# Reading a minibinder's interface with a phage tail assembly protein

The target is a phage tail assembly protein from Bacillota, possibly a single domain of it.

Target sequence: MAEAENKETKIVKIEDKKKDENKIKLSKTYLFEGHEVSEIDLTTLEDLTADDLIQAGKIYSNNGNISAVRELDLEYTLTVAALKSGLPIEFYHQLSAKDAMKVKNRVTTFMYGED

The starting binder is a helical protein of 94 residues: SNMSKKEREIVKEVAREFLQEALELREKYDFSEPSEETNEIIEELLDDYGFLDRKKMKRRLIEILRDDKDLSLEELLEKYLPEFYEFFDGPPNN

Folding the sequences together gives this model.
């Protein structure tokens, strides 16, 4: 039973390569609200809407942030990630420099349309 | 570019960590000739960081592993830091 579950999990992981690209593996395990977080699921960015970007912009601006190119701004990209990931901005502010930039770059890539 | 002072310090920290890992790999493996093993190592390191311009960063990593053998971590950082800012401040290129 354990071996079959492991093989099934491994096969699903291999077969869903595109969705694995939208799951960000973190360099370490973070403890947040009593739960361990070692991966961020950003597959929801595939459903990013204009309303999502407007809402993220309102949050961003309400916190006093300004940028000429928001799509490349660390705080804006973390705000978009928070809005779409189910993890609040406070979690993203705890990330190491390496992990925060990894999230930023993935969100930026989604915003530029990936083609 | 539009990167703030705080974000530039964050990028410098990432660049230092990346270069330190590259130097550790260079001590452990021979990158002077291509091989399946060393190519996989290069790809895994790049995967850990998710640079916006992966192709350009891959070329620079290979240059670091093969050509910059005499440079210290601080010398590598000084040489490549301007490009690290570009790797985090521009359109994606994968």
């Amino acid at each position: 039973m354990a071996e079959a579950e492991n093989k099934e999990t491994k096969i699903v992981k291999i077969e869903d390569k595109k969705k694995d690209e939208n799951k960000i593996k973190l360099s370490k395990t973070y403890l947040f609200e009593g739960h361990e977080v070692s991966e961020i699921d950003l597959t929801t960015l595939e459903d990013l809407t204009a309303d999502d970007l407007i809402q993220a912009g309102k949050i961003y601006s309400n916190n006093g942030n300004i940028s000429a190119v928001r799509e490349l701004d660390l705080e804006y990209t973390l705000t978009v990630a928070a809005l779409k990931s189910g993890l609040p901005i406070e979690f993203y502010h705890q990330l190491s420099a390496k992990d925060a930039m990894k999230v930023k770059n993935r969100v930026t890539t989604f915003m530029y349309g990936e083609d | 570019s539009n990167m703030s002072k705080k974000e530039r310090e964050i990028v410098k920290e990432v660049a230092r960590e990346f270069l330190q890992e590259a130097l550790e790999l260079r001590e452990k493996y021979d990158f002077s000739e291509p091989s399946e093993e060393t190519n996989e190592i290069i790809e895994e390191l790049l995967d850990d960081y998710g640079f916006l311009d992966r192709k350009k960063m891959k070329r620079r990593l290979i240059e670091i592993l093969r050509d910059d053998k005499d440079l210290s971590l601080e010398e590598l950082l000084e040489k490549y830091l301007p490009e690290f800012y570009e790797f985090f401040d521009g359109p994606p290129n994968n």

The site centers on a helical stretch of the target from Ala97 to Tyr112, mixing nonpolar side chains with lysines and polar groups, beside a patch running from Ser67 to Leu74. All structures and binding outcomes here are computed predictions, and none has been measured.

Each mutant is made from the parent, the best design at that point. Edited residues always belong to the binder.

## 1. Pro91 to Ala

Pro91, in the binder's tail, rests against target Tyr112. Is alanine predicted to enhance, reduce or preserve affinity?

Result: Reduce it. Ala91 leaves Tyr112 and only grazes target Leu72, while binder Pro92 loses target Thr109. Proline's rigid ring probably both covers the tyrosine and positions the tail. The parent stays.

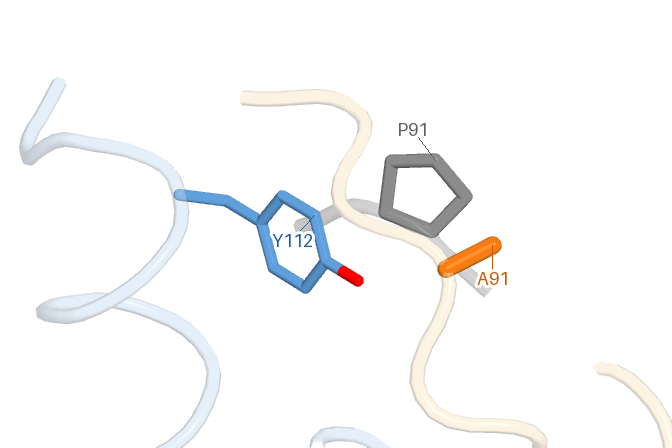
Pro91 to Ala near target Tyr112, with the old side chain gray, the new one orange and target residues blue. These views use one predicted model apiece and draw its polar contacts as dashes; a bond that most other predictions lack is treated as absent in the text.

## 2. Glu21 to Tyr, Phe87 to Tyr, Asp89 to Thr

Glu21 forms a salt bridge with target Lys98, Phe87 has no consistent target contact, and Asp89 brushes target Leu72 and Lys104. Do these edits improve, impair or maintain modelled binding?

Result: They impair it greatly. The mutant cannot be placed reliably on the target. Removing two acids near lysines may contribute, but no edit is isolated.

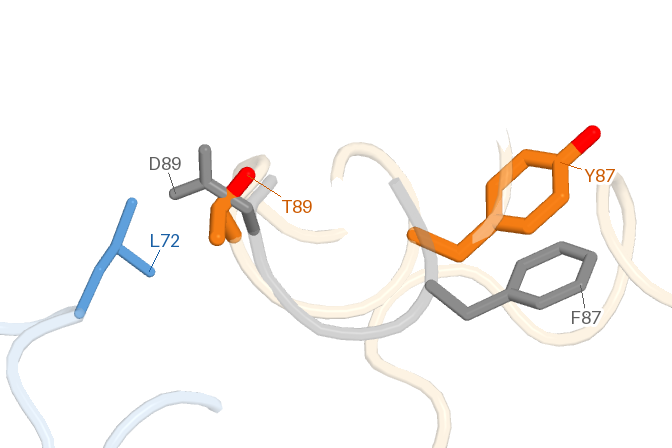
Asp89 to Thr and Phe87 to Tyr, with target Leu72.

## 3. Gly50 to Tyr

Gly50, in a loop, hydrogen-bonds through its backbone to target Asn105. Is this mutant predicted to improve on the parent?

Result: No, it is roughly equal. Tyr50 lies against target Lys102, and binder Asp48 gains a salt bridge to target Lys98. However, the backbone bond disappears and binder Leu52 leaves target Asn105 and Thr108. Gains and losses seem to cancel, and the parent stays.

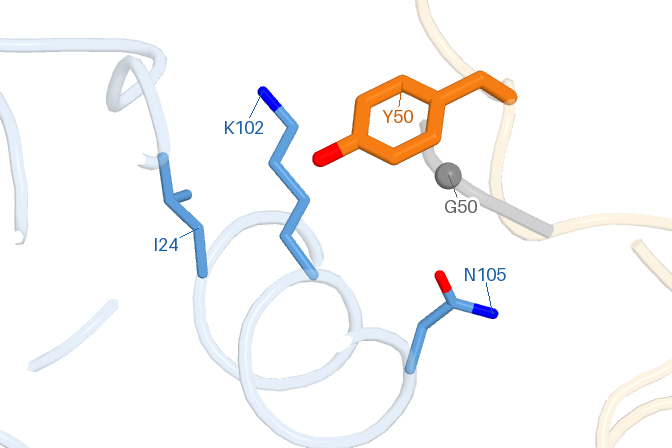
Gly50 to Tyr, with target Ile24, Lys102 and Asn105.

## 4. Phe88 to Leu

Phe88, in helix 4, presses against target Met101 and Asn105, and its backbone bonds to target Lys104. If the binder carried leucine, would predicted binding get stronger?

Result: No, it would weaken. Leu88 keeps the backbone bond but loses both packing contacts, probably because it lacks the ring's reach and flat face.

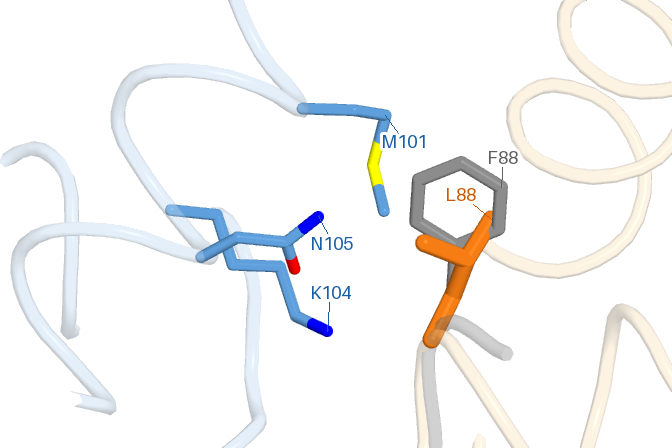
Phe88 to Leu, with target Met101, Lys104 and Asn105.

## 5. Val14 to Ile, Tyr49 to Phe, Leu52 to Tyr

Val14 touches target Ala97 and Met101, Tyr49 meets target Lys98, and Leu52 sits against target Asn105 and Thr108. Are these edits likely to reinforce the interaction?

Result: No, they are predicted to undermine it severely, leaving no dependable binding arrangement. Extra bulk at 14 or 52 might crowd the interface, though any of the three could be responsible.

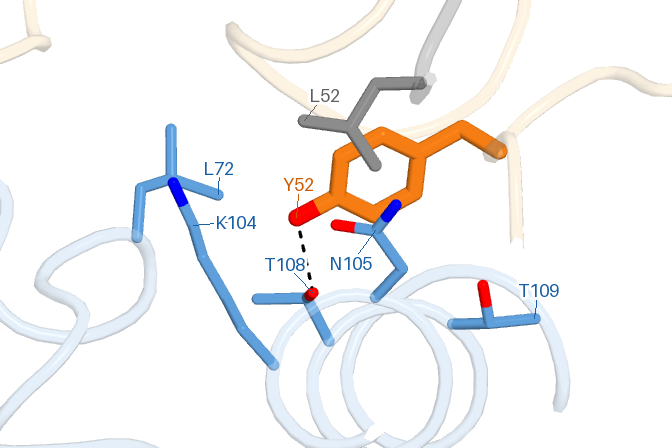
Leu52 to Tyr, with target Leu72, Lys104, Asn105, Thr108 and Thr109.

## 6. Glu7 to Asp, Gly50 to His, Phe51 to Leu

Glu7, in helix 1, pairs with target Lys104 and touches target Leu74, close to the like-charged target Asp73. Gly50 bonds to target Asn105, which Phe51 grazes. Is this set expected to enhance, reduce or preserve affinity?

Result: Reduce it sharply. No trustworthy complex emerges. Aspartate may be too short to do glutamate's job, but the loop edits cloud that reading.

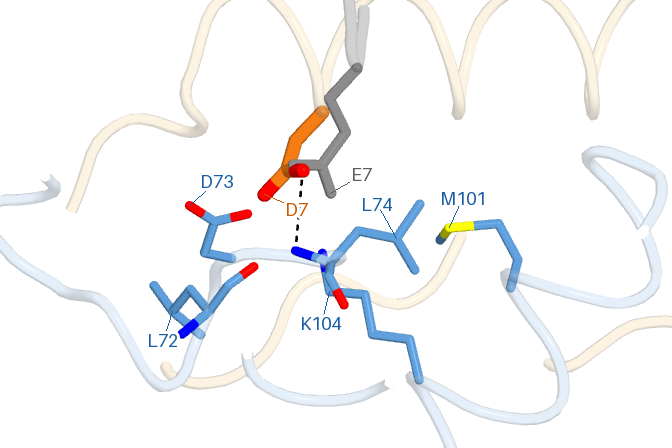
Glu7 to Asp, with target Leu72, Asp73, Leu74, Met101 and Lys104.

## 7. Glu7 to Arg

Glu7 lies between two target charges, acidic Asp73 and basic Lys104. Does reversing its charge improve, impair or maintain predicted binding?

Result: It impairs it greatly, and the binder's placement becomes uncertain. Arginine could in principle pair with Asp73, but it would repel Lys104. Glutamate's charge and fit beside that lysine appear to matter more.

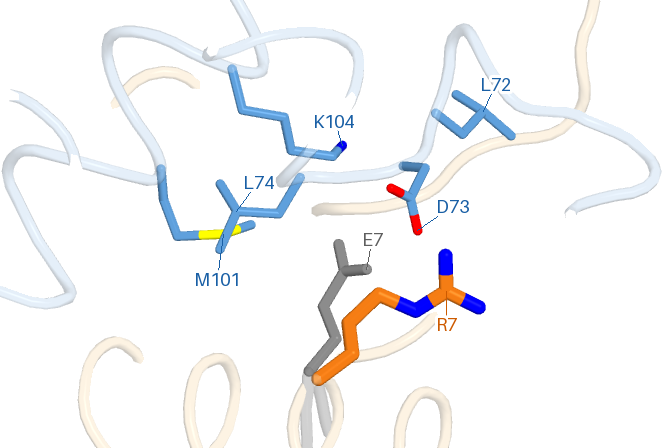
Glu7 to Arg, with target Leu72, Asp73, Leu74, Met101 and Lys104.

## 8. Asn2 to Asp, Glu7 to Ile, Gly90 to Tyr

Asn2 touches target Val69, Glu7 bridges to target Lys104, and Gly90 skims target Leu72. Is this mutant predicted to beat the parent?

Result: No, it is a large step backward, without a credible docked structure. Isoleucine cannot form the salt bridge, a plausible cause, although the other edits may also hurt.

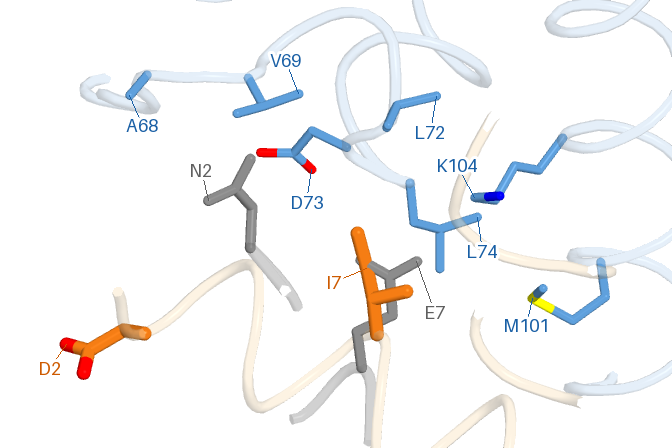
Glu7 to Ile and Asn2 to Asp, with target Ala68, Val69, Leu72, Asp73, Leu74, Met101 and Lys104.

## 9. Glu21 to Asp, Ser35 to Thr, Leu52 to Gln

Glu21 pairs with target Lys98, Ser35 has no regular target partner, and Leu52 lies against target Asn105 and Thr108. Would these edits strengthen modelled binding?

Result: Yes, and this mutant becomes the parent, with all three edits carried forward. Gln52 hydrogen-bonds to Asn105 and Thr108 and leans on target Lys104. Binder Asn94 and the Phe51 backbone also bond to Asn105, while Gly50's bond is lost. Asp21 only grazes Lys98, and Thr35 remains uninvolved. An amide plausibly suits this polar patch better than leucine does, though the gain belongs to the set.

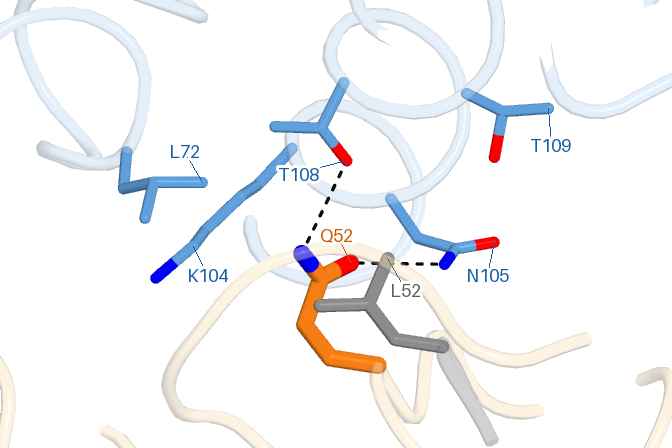
Leu52 to Gln, with target Leu72, Lys104, Asn105, Thr108 and Thr109.

## 10. Asp47 to Leu, Phe51 to Ile, Asn94 to Met

Asp47 brushes target Lys102, Phe51's backbone bonds to target Asn105, and Asn94 bonds to target Asn105 and Thr109. Is the interaction likely to be reinforced?

Result: No, it is predicted to weaken. Leu47 and Ile51 make only glancing contact, Met94 disengages, and binder Gln52 loses its bond to Asn105. Dismantling the hydrogen bonds around that asparagine is a likely cost.

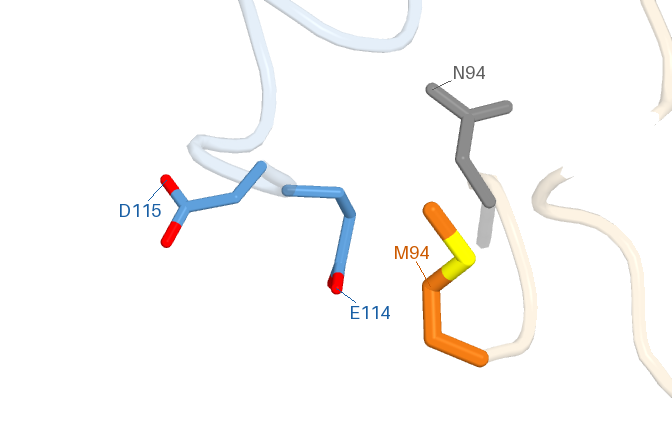
Asn94 to Met, with target Glu114 and Asp115 and the old binder overlaid on the new pose.

## 11. Asp21 to Trp, Gln52 to Gly, Phe88 to Glu

Asp21 grazes target Lys98, Gln52 bonds to target Asn105 and Thr108, and Phe88 covers target Met101. Does predicted affinity rise, fall or hold?

Result: It falls steeply. Trp21 finds no lasting partner, Gly52 scarcely reaches Asn105, and binder Asn94 loses its bonds. Glu88 still touches Met101 and gains a bond to Asn105, but that probably cannot repay the loss of both the glutamine and the aromatic ring.

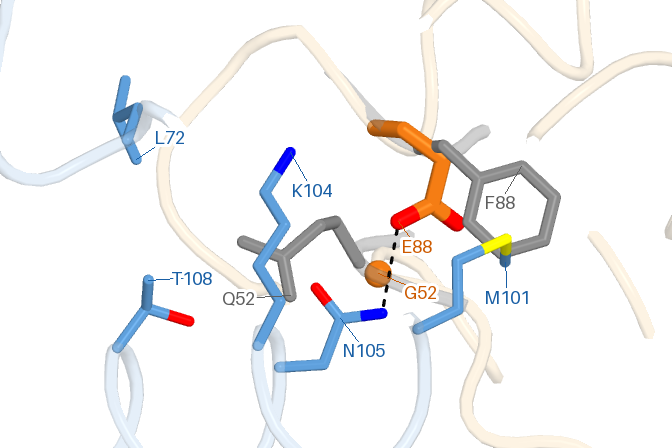
Phe88 to Glu and Gln52 to Gly, with target Leu72, Met101, Lys104, Asn105 and Thr108.

## 12. Gly50 to Tyr

In the current parent, Gly50 lightly touches target Met101, Lys102 and Asn105. Does tyrosine improve, impair or maintain computed binding here?

Result: It impairs it greatly. Tyr50 lies against target Asn105 and Arg106 and bonds to Asn105 through its backbone. Binder Phe51 loses its own bond there, and binder Asn2 loses bonds to target Ser67 and Val69. The same edit was neutral in mutant 3, suggesting that the ring disturbs an arrangement particular to the newer parent.

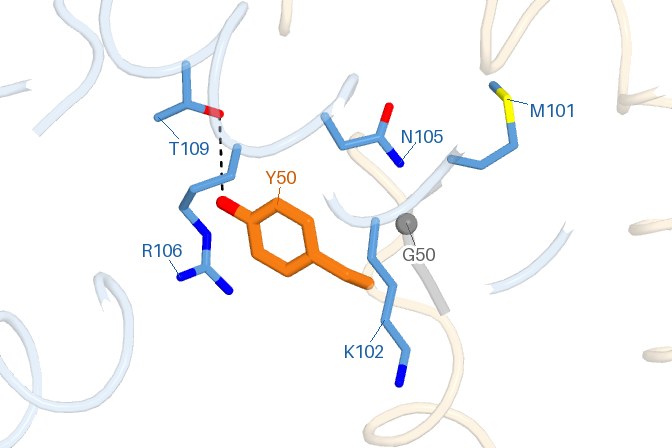
Gly50 to Tyr, with target Met101, Lys102, Asn105, Arg106 and Thr109.

## 13. Arg26 to Phe

Arg26, in helix 1, makes no consistent contact with the target. Is this mutant predicted to improve on the parent?

Result: Yes, and it becomes the new parent. Phe26 does not engage the target either. Elsewhere, binder Pro92 gains contact with target Thr109, and binder Glu17 loses some packing against target Lys98. The contacts do not explain the gain, which may arise within the binder's own fold.

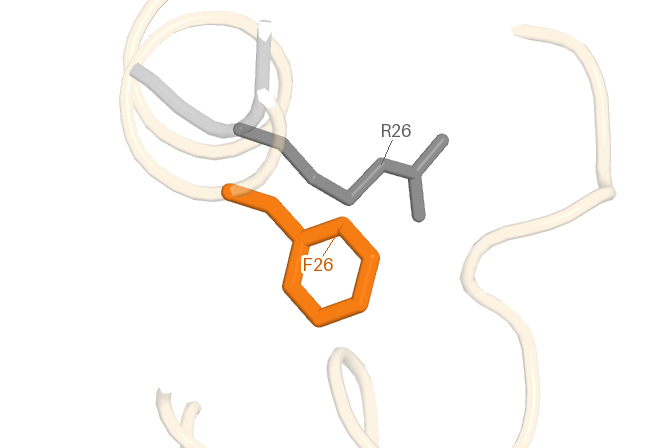
Arg26 to Phe, with no target residue near enough to be drawn.

## 14. Phe88 to Trp

Phe88 rests on target Met101, its backbone bonded to target Lys104. Would tryptophan strengthen predicted binding?

Result: No, it would weaken it greatly. Trp88 still meets Met101, but the backbone bond is gone, perhaps because the larger ring displaces the main chain. Since leucine also fared worse, this spot seems sized for phenylalanine.

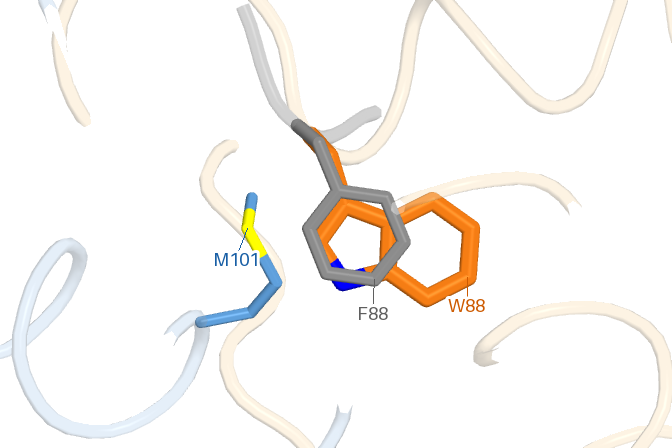
Phe88 to Trp, with target Met101.

## 15. Glu7 to Pro, Phe51 to Ser, Pro91 to Arg

Glu7 engages target Lys104 and Leu74, Phe51's backbone bonds to target Asn105, and Pro91 touches target Tyr112. Are these edits likely to reinforce the interaction?

Result: No, they are predicted to undermine it severely, and no reliable complex is found. Proline removes the charge and may distort helix 1, but three contact sites change together, so the blame cannot be apportioned.

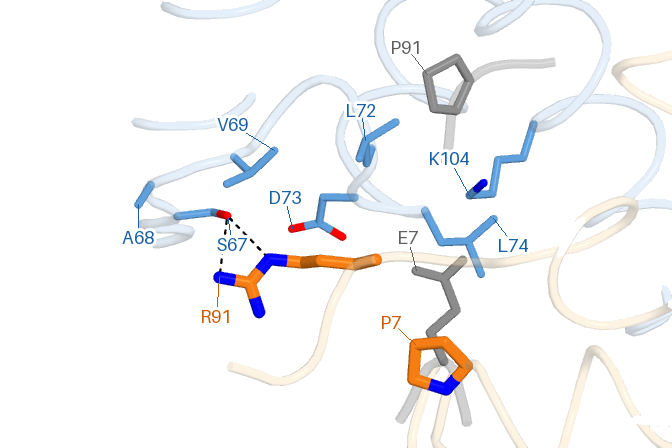
Glu7 to Pro and Pro91 to Arg, with target Ser67, Ala68, Val69, Leu72, Asp73, Leu74 and Lys104.

## 16. Ile10 to Met, Glu40 to Met, Tyr49 to Phe

Ile10 sits against target Ala97 and Met101, Glu40 has no regular target partner, and Tyr49 meets target Lys98. Is this set expected to enhance, reduce or preserve affinity?

Result: Reduce it sharply. Met10 keeps its contacts and adds target Leu74, and Phe49 still meets Lys98. However, binder Phe51 loses its bond to target Asn105, and binder Gln52 leaves target Lys104. A shifted loop may be the cost, though its cause is unclear.

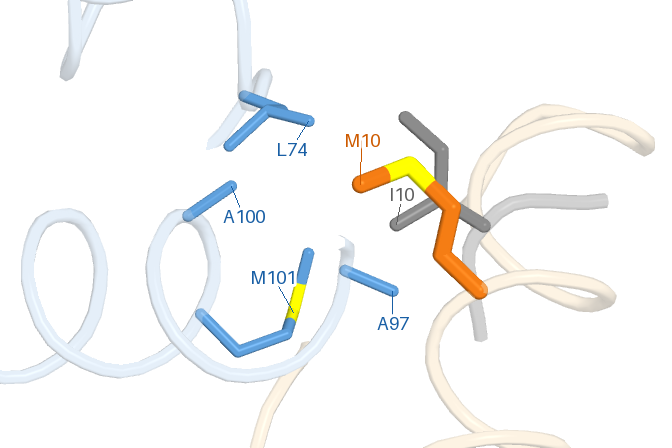
Ile10 to Met, with target Leu74, Ala97, Ala100 and Met101.

## 17. Gln52 to Lys, Lys55 to Glu, Pro92 to Ala

Gln52 bonds to target Asn105 and Thr108, Lys55 has no lasting target contact, and Pro92 spans target Thr108, Thr109, Tyr112 and Glu114. Do these edits improve, impair or maintain modelled binding?

Result: They impair it greatly. Lys52 touches Asn105 without hydrogen-bonding, neither Glu55 nor Ala92 engages the target, and binder Phe51 and Asn94 lose their bonds to Asn105. Lost polar bonds and lost tail packing probably both contribute.

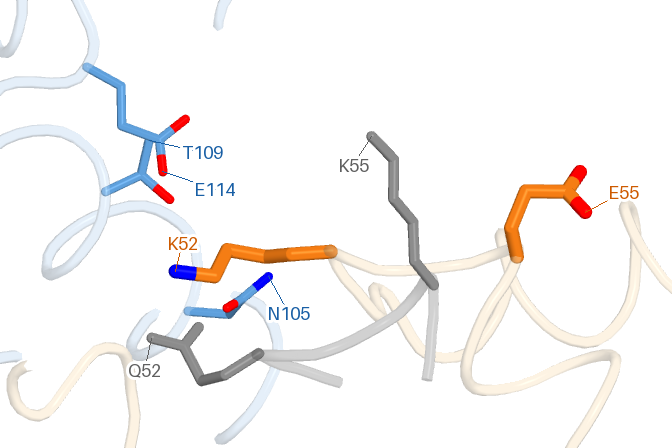
Gln52 to Lys and Lys55 to Glu, with target Asn105, Thr109 and Glu114 and the old binder overlaid on the new pose.

## What this target wants

The best design is mutant 13, carrying Glu21 to Asp, Arg26 to Phe, Ser35 to Thr and Leu52 to Gln. It is predicted to bind far better than the start, and its interface is modelled with confidence.

Final sequence: SNMSKKEREIVKEVAREFLQDALELFEKYDFSEPTEETNEIIEELLDDYGFQDRKKMKRRLIEILRDDKDLSLEELLEKYLPEFYEFFDGPPNN

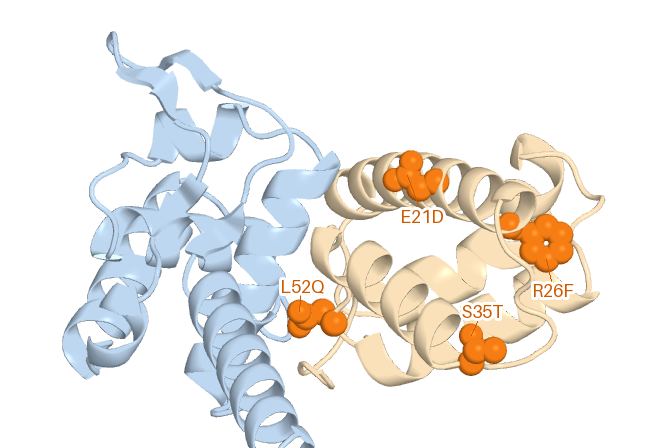
The final complex, with the target pale blue, the binder pale orange and side chains that differ from the start as orange spheres.

The predictions favor glutamate at binder position 7, paired with target Lys104, and phenylalanine at 88, against target Met101. They also favor prolines at 91 and 92 along target Tyr112, and hydrogen bonds to target Asn105 from binder Gln52, Asn94 and the Phe51 backbone. Single edits support positions 7, 88 and 91 directly, while evidence for the others comes from combined edits.

The best design also holds target Ala97 with the nonpolar Ile10 and Val14, meets target Lys98 with Glu17 and Tyr49, and bonds to target Ser67 and Val69 through Asn2. Phe26 helps in the predictions without any consistent target contact.

The predictions argue against reversing the charge at 7, resizing the side chain at 88, putting alanine at 91, or adding tyrosine at 50 in the improved binder. New contacts elsewhere do not appear to make up for breaking the hydrogen-bond network around target Asn105.